Interviewer: The target is a SMI1/KNR4 family (SUKH-1) protein from Chitinophagaceae, with this sequence: MDKLSQIEWEDKILLPQIYKDFYRRCSRSIPAGLVGTDLRNYYPDLNKGAIELLEDDGAEIFLDSNDFVFMMHQGYMFWYFKADGNPDPIVFGYHENRLEPDNMGCFSNFIKEFL
The starting binder is a nanobody: QVQLVESGGGLVQAGDSLRLSCAASGRTSSLKAMAWFRQAPGKEREFVAAIILAGGIPYYADSVRGRFTISKDNAKNTVNLRMNSLKSEDTAIYYCAASTELDGEYIRSEGFYDYWGQGTQVTVSS

Co-folded model of the target and the binder:
Amino acid sequence: MDKLSQIEWEDKILLPQIYKDFYRRCSRSIPAGLVGTDLRNYYPDLNKGAIELLEDDGAEIFLDSNDFVFMMHQGYMFWYFKADGNPDPIVFGYHENRLEPDNMGCFSNFIKEFL
Amino acid sequence: QVQLVESGGGLVQAGDSLRLSCAASGRTSSLKAMAWFRQAPGKEREFVAAIILAGGIPYYADSVRGRFTISKDNAKNTVNLRMNSLKSEDTAIYYCAASTELDGEYIRSEGFYDYWGQGTQVTVSS
């Protein structure tokens, strides 16, 4: 069972194919714009880090079991989407001390500037 | 052929907040990163904050992290620096810079940036 299938099975989520393609692309080489940003390829527990940041801020945002954190930058920003079967989900970003997430557009548009 | 114009500088008291803006014009579609540097009297210019325009990925100098926030406004080709909890040591000329390169490793380096604004003065009195 490959790592993406393990994530889906263990977390009881369905990851969109465009995210799986992005994951596999980043496994071969990190795009230059993502150097210094934590990806699931090398940091399997990004949801834990995101929850810790929200708690540290005193934010009333709750990440549920369908919220999939796929990028985290240096402990002060993370990006997530809902893994709810949408093939091109909206990306949300949270920056420390913002107390609200920002809508970053659909995943396909979000990642194309990196690739 | 990119022009950068800073605004929002001024005189404030310690503990105050200030927001700097950098408006980019010209051939802005090639820009990949924008940054703020600052230079205090008698000191070398130093990195403050940067943003990779794709994805809005921010970088901060340790001295400003938690107090300053860099953000972009895609509709206006504008990058903002919100500066909270200002200290007298934040007094400097703040320069906007921009690059057509996308590289998280070199984003803190002056040599990475091709375009520079004229700077805006921020003065923090105690």
Every structure discussed here is a computed model, and every change in binding is a prediction, not a measurement.
Numbering simply runs along each chain. The first mutant carries two substitutions in the binder's CDR2, G56→D and Y59→R. What do the original residues do?

Designer: G56 only grazes the target's M77 and W79. Y59 does more: its side chain hydrogen-bonds to the backbone of the target's V35 and rests against the target's H73. The double mutant is expected to reduce affinity greatly. The model finds no binding pose it can trust, so there are no new contacts to read. Arginine lacks tyrosine's aromatic ring, which may matter beside H73, but G56→D could equally be to blame.

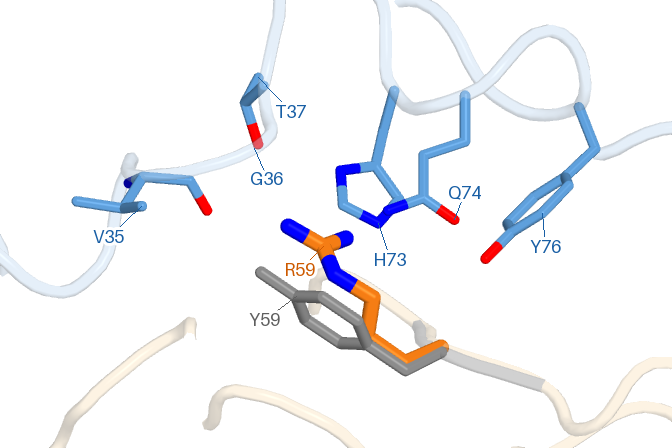
Close-up of Y59→R on the parent sequence's pose, near target residues V35, H73 and Y76, with the old side chain in gray, the new one in orange and the target in blue. Each close-up shows one of several predicted models, with close polar atoms joined by dashes; the text follows the consensus of the predictions, so the two can differ.

Interviewer: So the starting design is still the parent sequence. Next is a single CDR2 substitution, I57→H. What does I57 touch?

Designer: It sits against three target residues, H73, W79 and F114, so it is a greasy side chain in largely aromatic surroundings. Histidine there is expected to cause a large loss of affinity. Again the model offers no dependable pose. A likely reason is polarity: histidine is less hydrophobic than isoleucine and probably suits this patch less well.

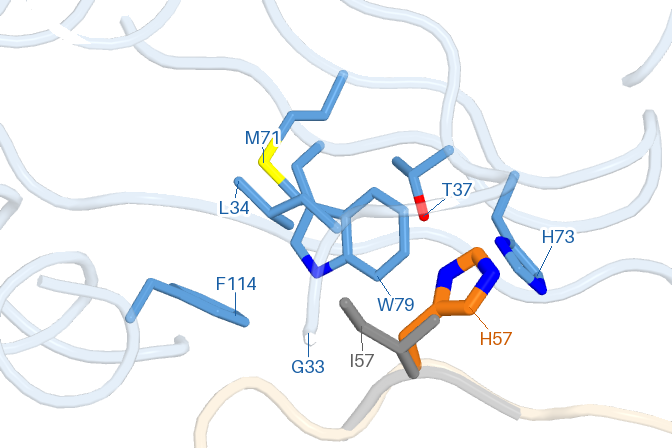
Close-up of I57→H on the parent sequence's pose, near target residues H73, W79 and F114.

Interviewer: The parent sequence is unchanged, then. The next mutant returns to two earlier positions with G56→M and Y59→L. Does a greasy residue at 59 replace what tyrosine does?

Designer: Recall that Y59 both contacts the target's H73 and hydrogen-bonds to V35's backbone, while G56 has only slight contact with M77 and W79. Affinity is expected to fall sharply with this pair, and no reliable placement emerges. Leucine is hydrophobic but cannot make a side-chain hydrogen bond, which may be part of the problem. Since both positions change, the share of each stays unknown.

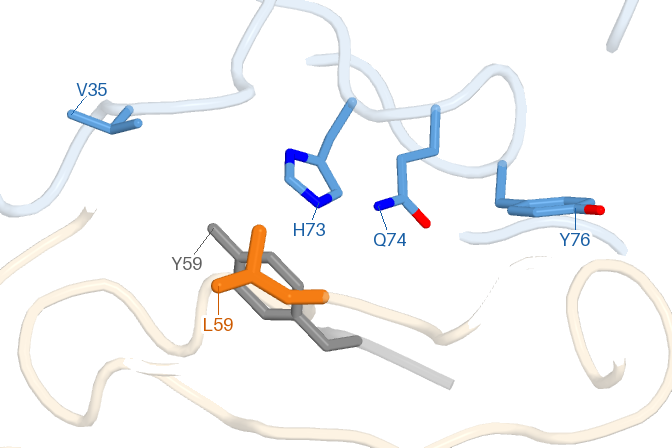
Close-up of Y59→L, near target residues V35, H73, Q74 and Y76.

Interviewer: Still the starting design. What about L53→W, also in CDR2?

Designer: L53 has no steady contact with the target, so there is little to lose. The substitution is expected to leave affinity about where it is, and the parent sequence stays. In the model, W53 merely brushes the target's E113. Size alone probably brings little when a side chain has no real surface to rest on.

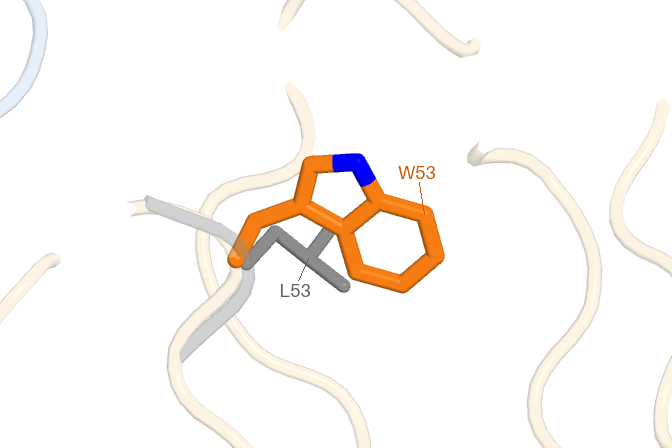
Close-up of L53→W, with no target residue near enough to be drawn.

Interviewer: Now P58→A, in the same loop. What does the proline contribute?

Designer: Its backbone hydrogen-bonds to the target's H73 and Y76, and its side chain lies against Y76 and M77. Alanine here is expected to enhance affinity, so A58 joins the parent sequence. The backbone hydrogen bonds remain, but the side-chain contacts with Y76 and M77 go, as does the binder's A54 contact with the target's F114. Those losses don't explain a gain. Perhaps the smaller side chain relieves some crowding, but that is only an inference.

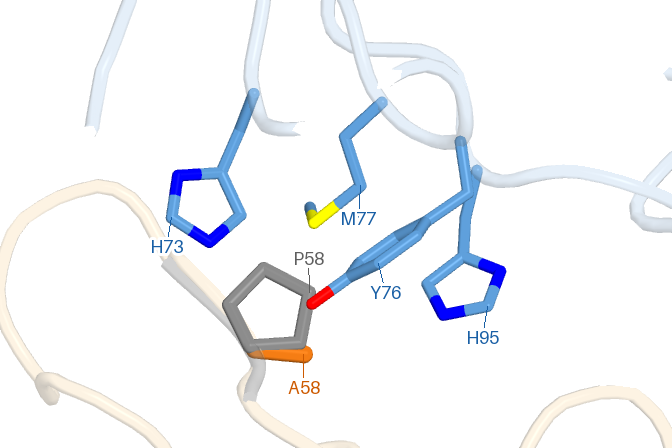
Close-up of P58→A, near target residues H73, Y76, M77 and H95.

Interviewer: With A58 in place, the next mutant combines G55→E and Y59→K. What is at stake?

Designer: G55 lies close to the target's W79, M104, F110 and F114, though its contacts are light. Y59 still has its hydrogen bond to V35's backbone and its contact with H73. Together the substitutions are expected to reduce affinity by a large margin, with no pose the model stands behind. Glutamate would bring bulk and negative charge to a mostly hydrophobic patch, while lysine gives up the aromatic ring. Either could hurt, and the pair can't separate them.

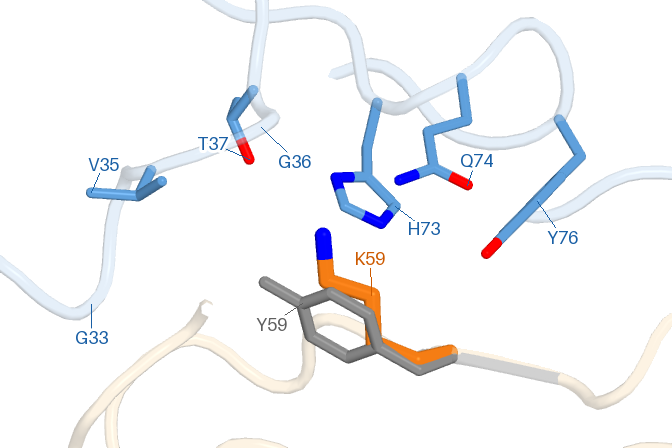
Close-up of Y59→K on the parent sequence's pose, near target residues V35, H73 and Y76.

Interviewer: Position 57 comes up again, with I57→T. Isoleucine still faces H73, W79 and F114?

Designer: Yes, all three of those target contacts are present in the parent sequence. Threonine is expected to weaken binding severely, and the model can't place the mutant with confidence. Threonine is smaller and more polar than isoleucine, so it probably gives these target residues less hydrophobic surface. That fits the histidine result too.

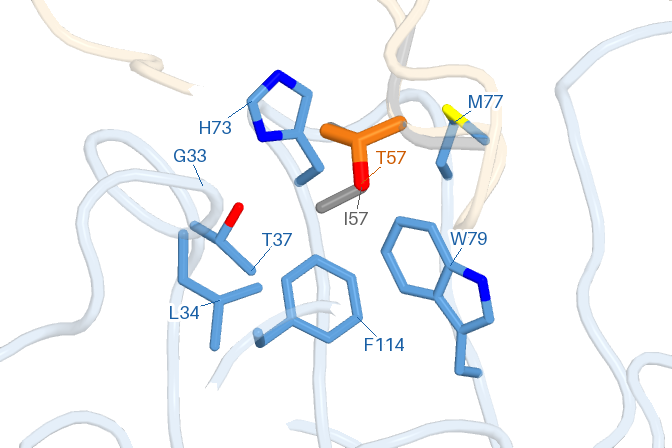
Close-up of I57→T, near target residues H73, W79 and F114.

Interviewer: Let's move to CDR3. The substitution is G104→R. What is the glycine doing?

Designer: G104 forms a backbone-to-backbone hydrogen bond with the target's A32. Arginine is expected to reduce affinity greatly, and no credible pose comes out, so the fate of that bond is unknown. The likely trouble is a long, charged side chain where the parent sequence has none, close to small and nonpolar target residues.

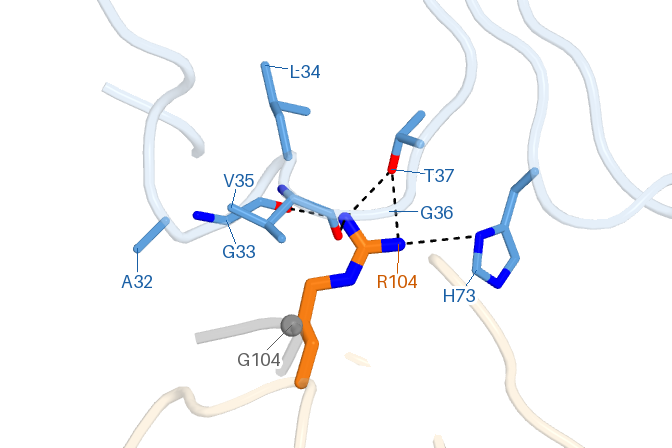
Close-up of G104→R, near target residues A32, G33, L34 and V35.

Interviewer: Back to 58, where the parent sequence now has alanine. What if A58→I restores some bulk?

Designer: A58 touches the target only through its backbone hydrogen bonds to H73 and Y76. Isoleucine is expected to reduce affinity, plainly though not drastically, so alanine stays. Yet the contacts look richer: both hydrogen bonds persist, I58 reaches the target's M77, and the binder's I57 gains M71. The contacts therefore don't account for the loss. Bulk at this position may carry a cost that they don't show.

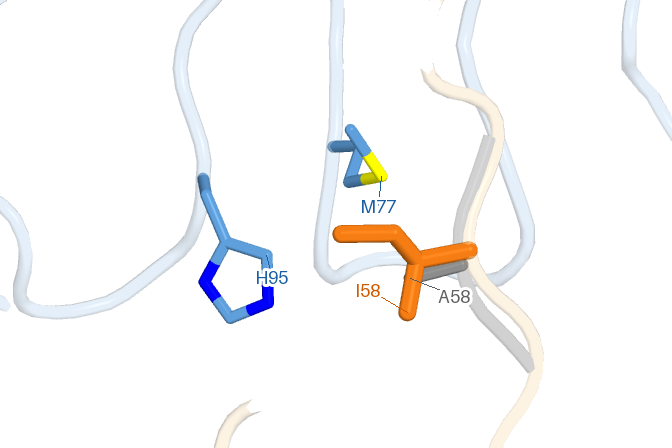
Close-up of A58→I, near target residues M77 and H95.

Interviewer: I57→L is a subtle one: same size, still hydrophobic. Does it matter?

Designer: Isoleucine's partners are the target's H73, W79 and F114. Even this substitution is expected to reduce affinity, again plainly rather than severely. L57 keeps all three contacts, and the binder's Y60 even gains a backbone hydrogen bond to the target's Y76. Nothing in the contacts explains the drop. The two side chains differ in where they branch, so shape may count here as well as greasiness.

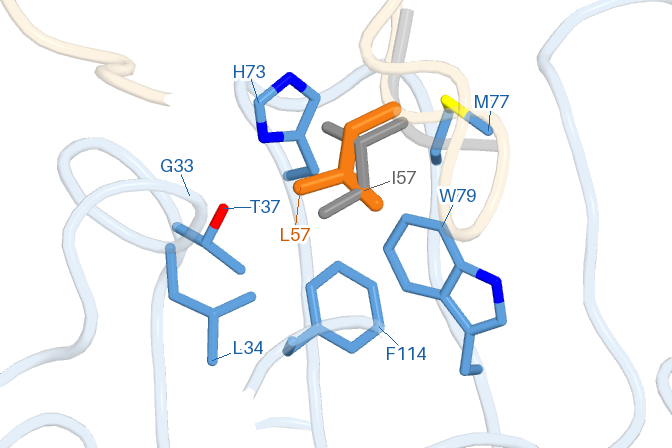
Close-up of I57→L, near target residues H73, W79 and F114.

Interviewer: The next mutant changes both neighbors, I57→V and A58→Y.

Designer: That touches I57's contacts with the target's H73, W79 and F114, and the site of A58's backbone hydrogen bonds to H73 and Y76. The pair is expected to cut affinity heavily, without a pose worth interpreting. Valine is slightly smaller than isoleucine, and tyrosine is far larger than alanine. The bulk at 58 is a reasonable suspect, but this mutant can't show which change does the damage.

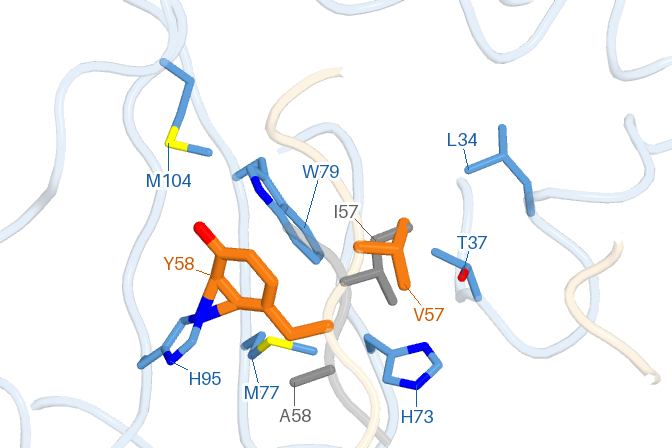
Close-up of I57→V and A58→Y, near target residues H73, M77, W79 and H95.

Interviewer: Then a cleaner test of 58 on its own, A58→L?

Designer: Here only the alanine changes, with its backbone hydrogen bonds to the target's H73 and Y76. Leucine is expected to reduce affinity greatly, and the model loses its confident pose. Coming after isoleucine, this strengthens the inference that position 58 has little tolerance for a larger side chain.

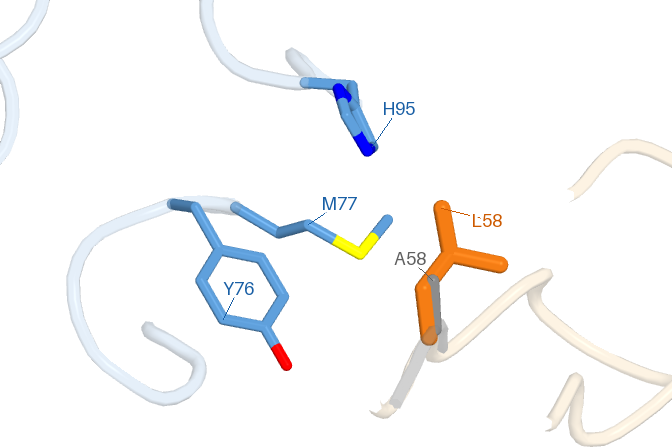
Close-up of A58→L, near target residues Y76, M77 and H95.

Interviewer: So the parent sequence still differs from the start only at A58. The next mutant pairs I52→L in CDR2 with G104→V in CDR3.

Designer: I52 rests on the target's G33, and G104 has its backbone hydrogen bond with A32. The combination is expected to enhance affinity, so both substitutions enter the parent sequence. L52 touches G33 and also F114, V104 contacts G33 and V35, and the binder's A54 regains F114. The hydrogen bond with A32 is no longer seen. Added hydrophobic contact is a plausible reason, though the two changes can't be credited separately.

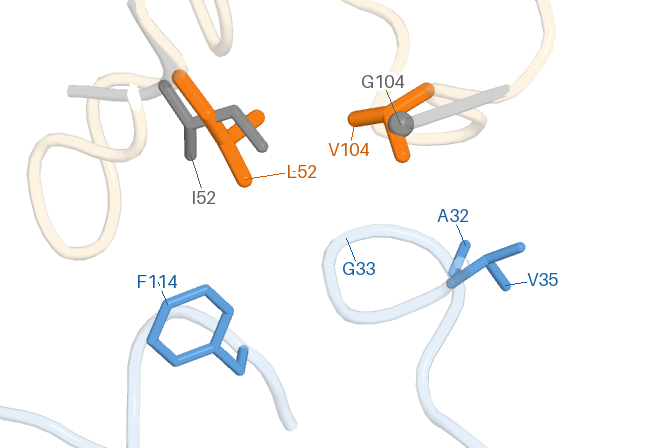
Close-up of G104→V and I52→L, near target residues A32, G33, V35 and F114.

Interviewer: If L52 now reaches F114, what about an aromatic residue there, L52→F?

Designer: L52 contacts the target's G33 and F114. Phenylalanine is expected to reduce affinity greatly, so leucine stays. F52 still meets G33 but not F114, and A54 loses F114 too. The bulkier, rigid ring probably fits this spot poorly.

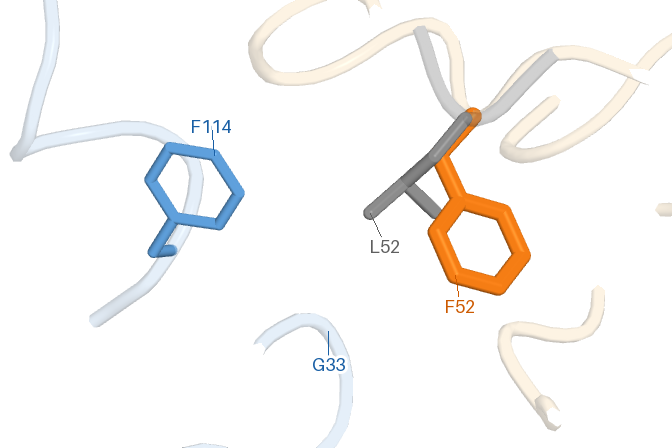
Close-up of L52→F, near target residues G33 and F114.

Interviewer: In CDR3, D103→R reverses a charge. What does D103 contact?

Designer: Only the target's A32, and faintly. The substitution is expected to make little difference to affinity, and the parent sequence stands. R103 has the same faint contact with A32. Alanine's side chain is uncharged, which may be why the swap of charge matters so little.

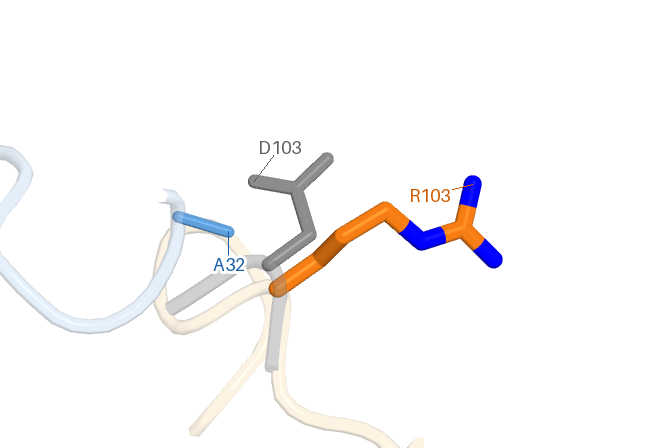
Close-up of D103→R, near target residue A32.

Interviewer: Next come I57→G in CDR2 and L102→V in CDR3, together.

Designer: I57 has its usual target partners, H73, W79 and F114, and L102 shares a backbone-to-backbone hydrogen bond with G33. A large loss of affinity is expected, and no pose holds up. Glycine removes the whole hydrophobic side chain at 57, a likely contributor, but L102→V may also play a part.

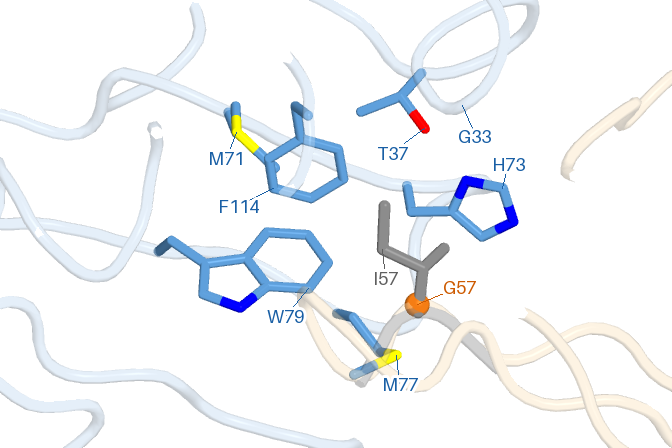
Close-up of I57→G on the parent sequence's pose, near target residues H73, W79 and F114.

Interviewer: And A54→W, a small residue swapped for the largest?

Designer: A54 sits against the target's E113 and F114. Tryptophan is expected to reduce affinity greatly, with no believable pose. The simplest inference is size: alanine already makes close contact, so there may be no room for so large a side chain.

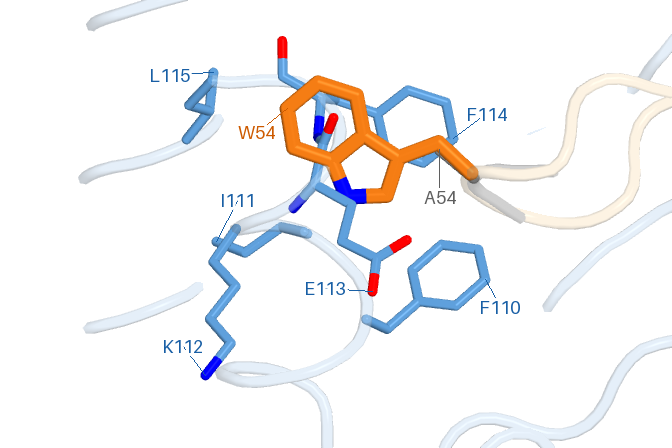
Close-up of A54→W on the parent sequence's pose, near target residues F110, E113 and F114.

Interviewer: Position 102 again, this time alone: L102→M.

Designer: L102's backbone bonds to that of the target's G33. Methionine is expected to enhance affinity, and it joins the parent sequence. The backbone hydrogen bond remains, and M102 adds contact with the target's F114. Its longer, flexible, nonpolar side chain probably makes that reach possible.

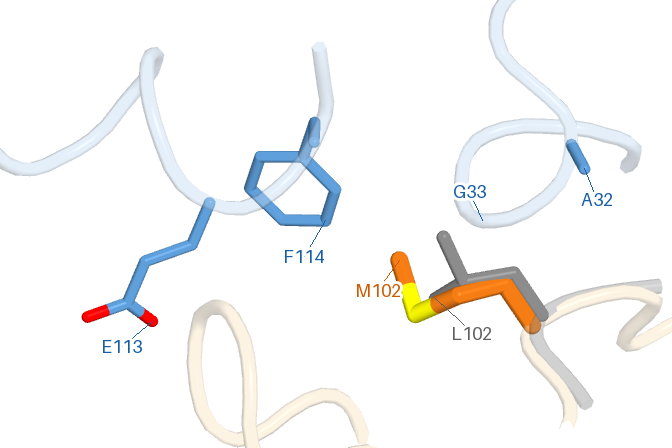
Close-up of L102→M, near target residues A32, G33, E113 and F114.

Interviewer: Where does that leave the best design overall?

Designer: It is this last mutant, which carries I52→L, P58→A, L102→M and G104→V. Its predicted affinity is far above the starting design's. Its sequence is: QVQLVESGGGLVQAGDSLRLSCAASGRTSSLKAMAWFRQAPGKEREFVAAILLAGGIAYYADSVRGRFTISKDNAKNTVNLRMNSLKSEDTAIYYCAASTEMDVEYIRSEGFYDYWGQGTQVTVSS

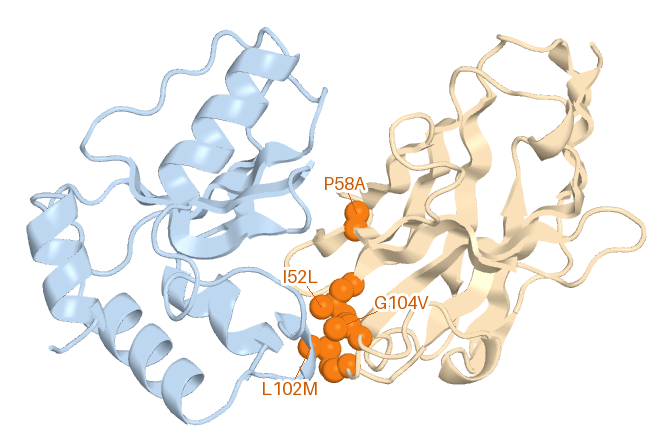
The whole modelled complex, target in pale blue and binder in pale orange, with the side chains that differ from the start as orange spheres.

Interviewer: What does this target want from a binder, then?

Designer: The predictions favor a compact, mostly hydrophobic CDR2 and CDR3. At the binder's 57, they favor isoleucine against the target's H73, W79 and F114: leucine costs some affinity, and histidine and threonine cost much more. Position 58 should stay small, because its backbone makes the hydrogen bonds and both isoleucine and leucine hurt. Alanine suits 54, beside E113 and F114, where tryptophan does not.

Around the target's G33 and F114, leucine at 52 and methionine at 102 look favorable, and phenylalanine at 52 should be avoided. Valine at 104 seems welcome and arginine does not, although valine was only tried alongside leucine at 52. Keeping Y59 and G55 is prudent, but their replacements always came in pairs, so the evidence is weaker. Y60 and R65, which engage the target's Y76, H95 and E96, were never varied; keeping them is simply the cautious choice. Positions 53 and 103 appear tolerant, judging from one substitution each.